The binder covers a largely helical face of a bacterial sulfurtransferase of the TusA family, where two helices and their neighboring loops present nonpolar patches interspersed with charges. All structures and outcomes here reflect a model's predictions rather than laboratory measurements.

The target sequence is: MSAPDRPGVTRRLDTRGSYCPRPVIDTDKAMRELAAGEVLEVLADDIGVKLDLPAWCRAHRQRLLAVEEEGRLIRVLIMKVGDSP

The starting binder is: GDGGEELIDELQEIMREAWRAVRELEAESGGSDEEIEYYKYYIDRYRDFLRRFRRDDNDDDEETIEYMLRFILRNLKDLLEELKRLVRRRRR

The binder's second helix lies against target C20, P21 and the stretch from D46 to D52, while its third meets P21, V24, I25 and D28. Each step mutates the best design so far, called the parent sequence, and is compared with it.

The R52F/F71H mutant should bind the target less avidly than the parent sequence. In the parent, R52 of helix 2 rests on target Y19, and F71 of helix 3 on target V24. Histidine may be too polar a partner for valine, but the mutant has no reliable placement, and the effects cannot be separated. Both mutations are dropped.

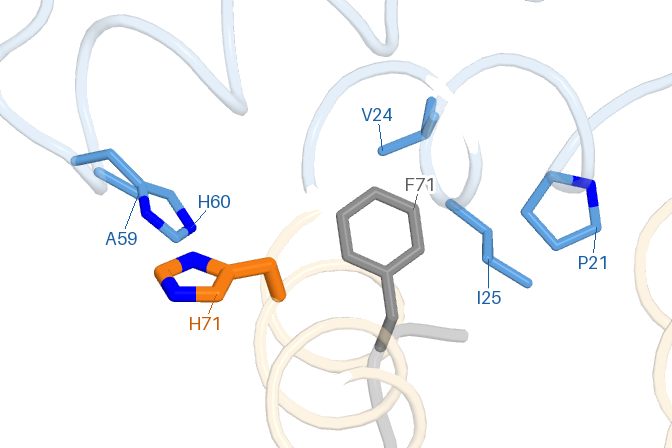
F71H near target P21, V24, I25 and H60, with the old side chain gray, the new one orange and target residues blue. Here and below, any dashes link polar atoms that lie close in one sampled model; the text counts only contacts that most of the models share.

If we introduce R45G, what we expect to see is looser binding. R45, in helix 2, lies against target C20 and G48 and forms salt bridges with D46 and D52. Glycine can do neither job and also tends to destabilize helices. No dependable complex emerges, and arginine stays.

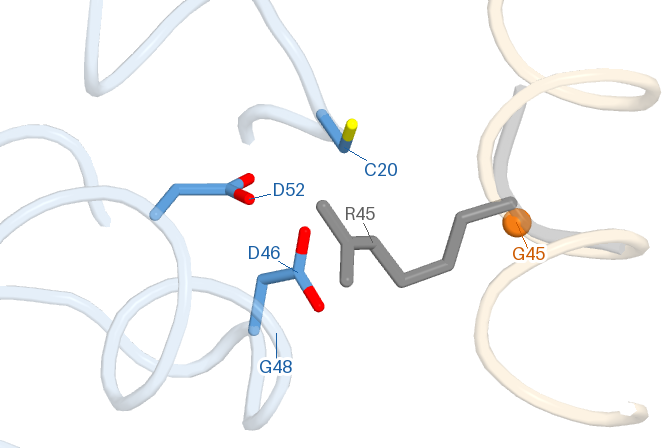
R45G, overlaid on the parent's pose, near target C20, D46, G48 and D52.

If you make Y42R and T64Y in this binder, predicted binding goes down. Y42 in helix 2 covers target L51, whereas T64 in helix 3 only grazes target I25 and K29. A charge beside leucine or a bulky ring in place of threonine could be responsible, but the mutant's position is too uncertain to tell. Neither is kept.

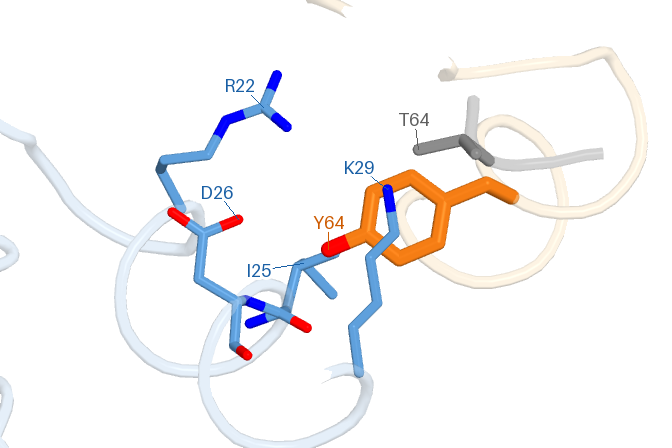
T64Y, overlaid on the parent's pose, near target R22, I25 and K29.

Carrying D60N and I72M, the binder is predicted to attach less firmly. Asparagine removes the charge with which loop residue D60 pairs with target R22, and methionine replaces the branched helix 3 side chain that touches target P21. Either might explain why the model cannot settle on a complex. The parent sequence stands.

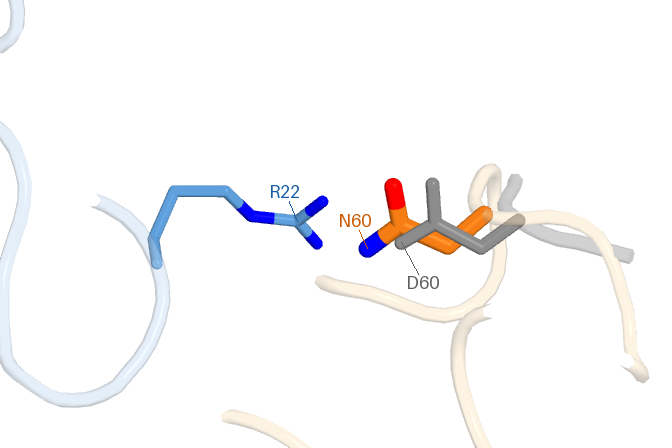
D60N, overlaid on the parent's pose, beside target R22.

For Y41F with F49E, both in helix 2, the model expects binding to fall. Y41 leans on target I47 and hydrogen bonds to D46, using a hydroxyl that phenylalanine lacks. F49 covers target P21, a nonpolar ring that probably suits glutamate poorly. With no trustworthy pose to distinguish these effects, the pair is discarded.

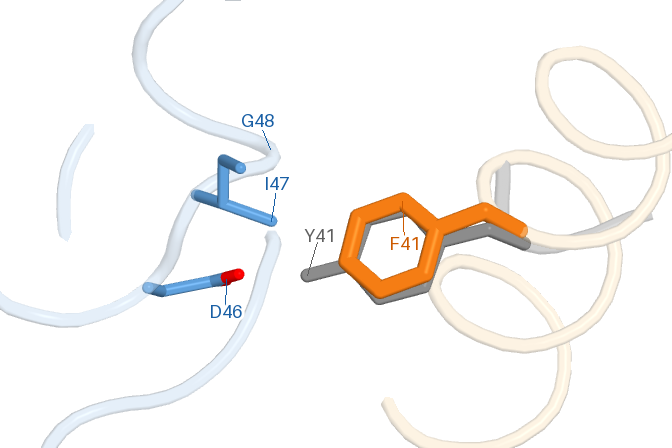
Y41F, overlaid on the parent's pose, near target D46, I47 and G48.

The N75M mutant should bind more avidly than the parent sequence. N75, in helix 3, hardly reaches target D52, but methionine nestles against target V24 and W56, so the likely benefit is added nonpolar burial. Binder F71 also picks up target I25 and D28, and binder E82 forms a salt bridge with target R58. N75M joins the parent sequence.

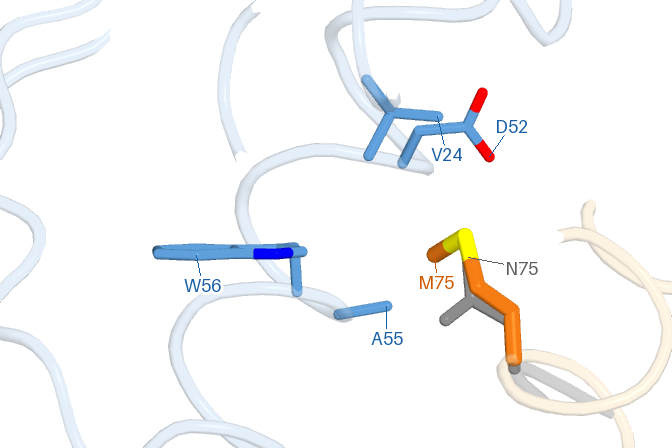
N75M near target V24, D52, A55 and W56, with the old binder overlaid on the new pose.

If we introduce I72V, the prediction is tighter binding. Valine is one carbon smaller and still touches target P21, but the binder shifts. Its Y67 gains contact with target D28 and a hydrogen bond to W56, and its R52 meets target Y19. Meanwhile binder Y38 leaves target L51, and F71 gives up I25 and D28. The smaller side chain may permit better seating, although this exchange of contacts does not establish why. I72V is retained.

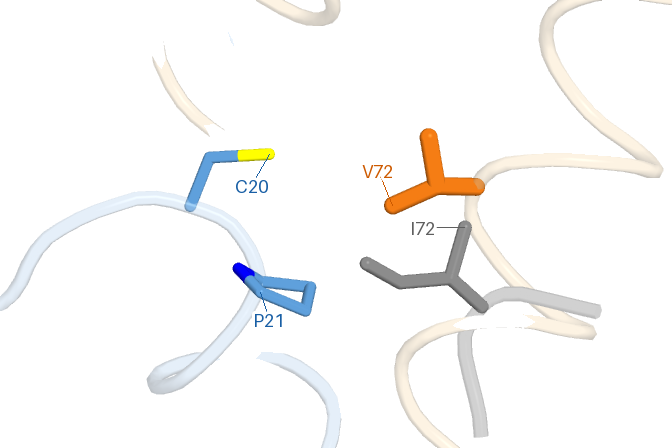
I72V beside target C20 and P21.

If you make R45M, predicted binding drops sharply. Methionine preserves much of arginine's length and greasy stem, yet no convincing complex forms. As with glycine, the salt bridges to target D46 and D52 become impossible, suggesting that the charge is what matters. R45 stays.

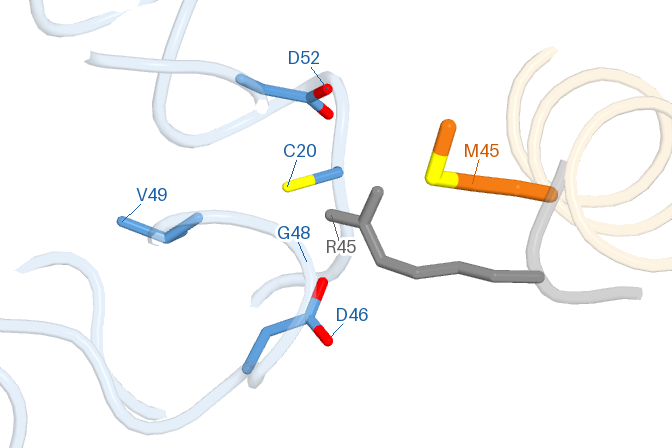
R45M near target C20, D46, G48 and D52.

Carrying Y42L and R74M, the binder is expected to attach more firmly. Leucine keeps tyrosine's contact with target L51, though not with G48. In helix 3, R74 has no consistent partner, whereas methionine reaches target A59. Binder Y41 also recovers its hydrogen bond to target D46, and Y67 touches and hydrogen bonds to target H60. Both new side chains meet nonpolar partners, so either could contribute, and both are carried forward.

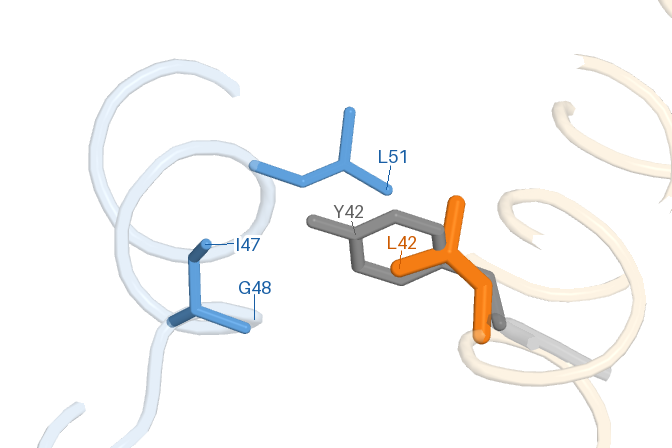
Y42L near target I47, G48 and L51.

For L42T with F71Q, the model expects binding to fall. Threonine only brushes target G48, L51 and D52, where leucine sits securely on L51. Glutamine trades the phenyl ring's contacts with target V24, D52 and W56 for contact with I25 and a hydrogen bond to H60. The binder shifts, and its Y67 loses hydrogen bonds to target W56 and H60. New contacts along helix 2 apparently fail to repay these losses, and the pair is dropped.

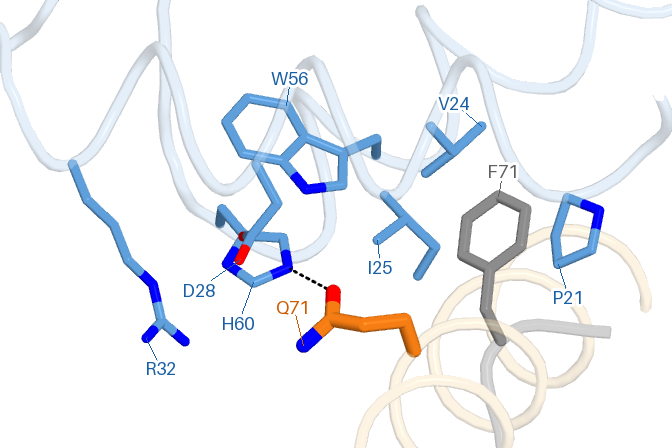
F71Q near target V24, I25, W56 and H60.

The F49Y mutant should bind far less avidly than the parent sequence. The ring still covers target C20 and P21, and its added hydroxyl hydrogen bonds to target D52. However, the binder moves, separating its Y41 from target D46 and I47 and its L42 from target L51. Accommodating a polar group here seems to cost more than the new contacts return, so F49 remains.

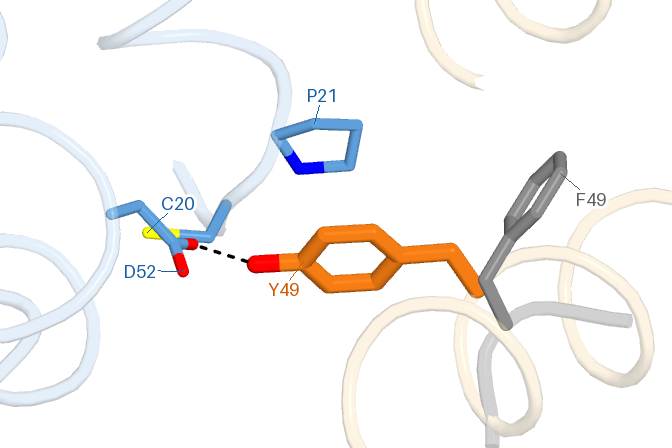
F49Y near target C20, P21 and D52, with the old binder overlaid on the new pose.

If we introduce R45F, we expect much looser binding. A phenyl ring offers bulk but no charge to complement target D46 and D52, and the model finds no secure placement. Small, flexible and aromatic replacements have all fared worse, which points to the salt bridges. Arginine is kept.

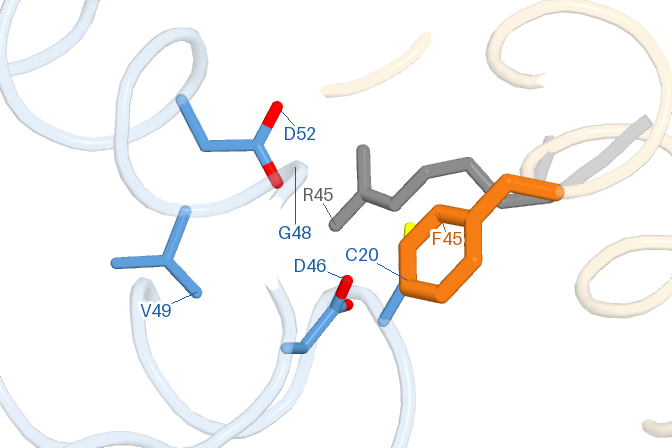
R45F, overlaid on the parent's pose, near target C20, D46, G48 and D52.

If you make D60F, predicted binding falls steeply. Phenylalanine lies against target R22 but cannot replace the salt bridge. Binder T64 gains target I25, while Y67 loses its hydrogen bond to target H60 and V72 leaves target P21. As with the mutant containing D60N, the result is consistent with a need for negative charge here, and D60 stays.

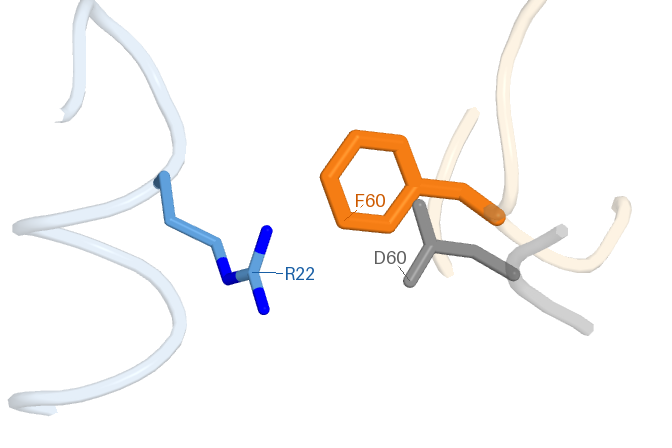
D60F beside target R22.

Carrying F53V and Y67F, the binder is predicted to attach more firmly. Position 53, in helix 2, has no lasting target contact with either side chain. F67 keeps the ring against target I25, D28 and H60 but surrenders hydrogen bonds to D28, W56 and H60, and binder F49 loses target C20. The contacts do not explain the gain. Perhaps those hydrogen bonds barely repay removing the hydroxyl from water, or valine helps within the binder. Both mutations enter the parent sequence.

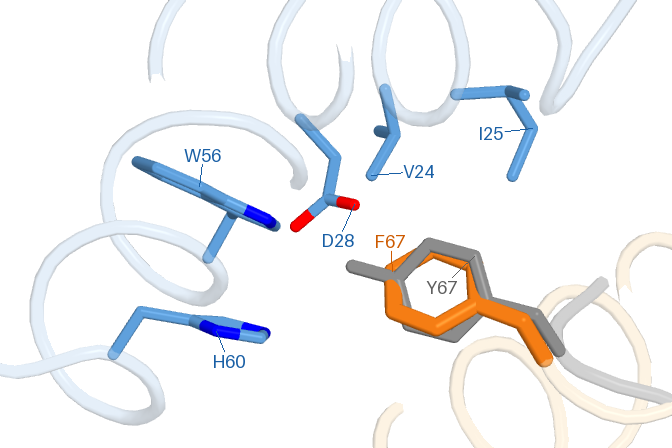
Y67F near target I25, D28, W56 and H60.

For L42D with R89E, the model expects binding to fall. Aspartate still touches target L51, but binder R45 loses its salt bridge to target D46. Position 89, near the end of helix 3, makes no regular target contact before or after. An acid beside a nonpolar patch and close to the target's aspartates is the likelier cause, though it is not tested alone. Neither is kept.

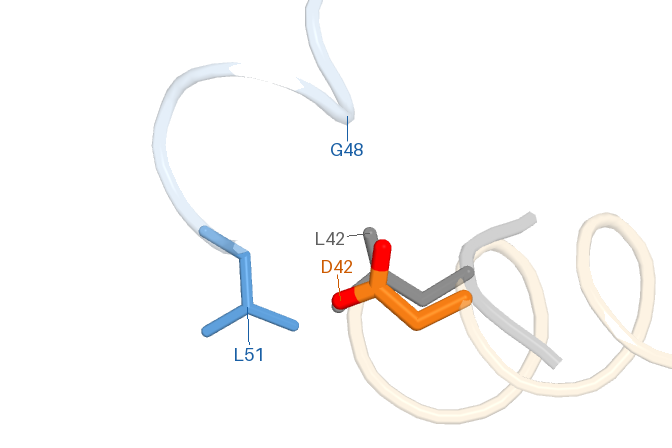
L42D beside target G48 and L51.

The Y38I mutant should bind much less avidly than the parent sequence. At this helix 2 position, isoleucine keeps tyrosine's contact with target I47 and adds L51, and binder Y39 and Y41 also gain contacts. However, binder R45 loses target C20, G48 and its salt bridge to D46. The extra packing seems to come at the expense of the central arginine, so Y38 stays.

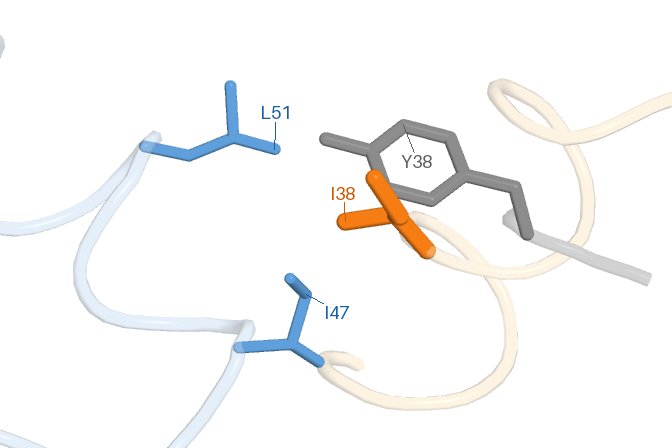
Y38I beside target I47 and L51.

The best design carries Y42L, F53V, Y67F, I72V, R74M and N75M. Its interface is modelled with confidence, and it is predicted to bind far better than the starting binder.

Its sequence is: GDGGEELIDELQEIMREAWRAVRELEAESGGSDEEIEYYKYLIDRYRDFLRRVRRDDNDDDEETIEFMLRFVLMMLKDLLEELKRLVRRRRR

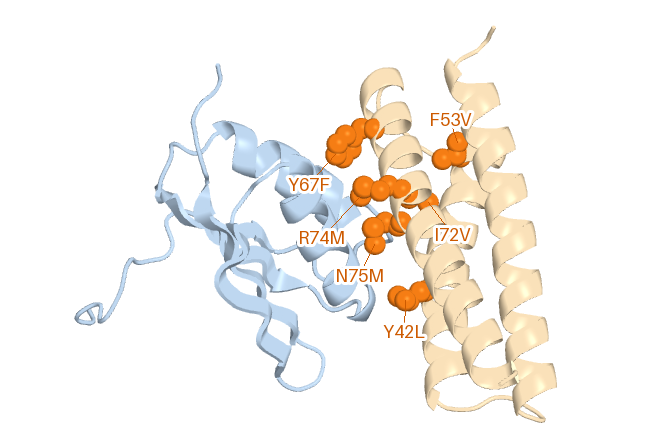
The final complex, with the target pale blue, the binder pale orange and side chains that differ from the start as orange spheres.

The predictions favor a binder that answers this target's charges: arginine at position 45 for target D46 and D52, and aspartate at 60 for target R22. The binder's tyrosines 41 and 46 add hydrogen bonds to target D46 and D52, respectively, while its R52 rests on target Y19 and hydrogen bonds to the backbone of C20.

Around these, the model prefers nonpolar packing. Binder F49, M68 and a compact V72 cover target P21, while Y38 and L42 cover I47 and L51. Binder F67 lies on target I25, D28 and H60, and F71 on V24 and W56. Methionine at 74 reaches target A59, and methionine at 75 ends up against L51 and A55. The support is clearest for positions 45, 49, 60, 38, 72 and 75, each tested singly. The predictions disfavor removing either anchoring charge, placing polar side chains at 49 and probably at 42 or 71, and adding contacts that pull R45 from its partners.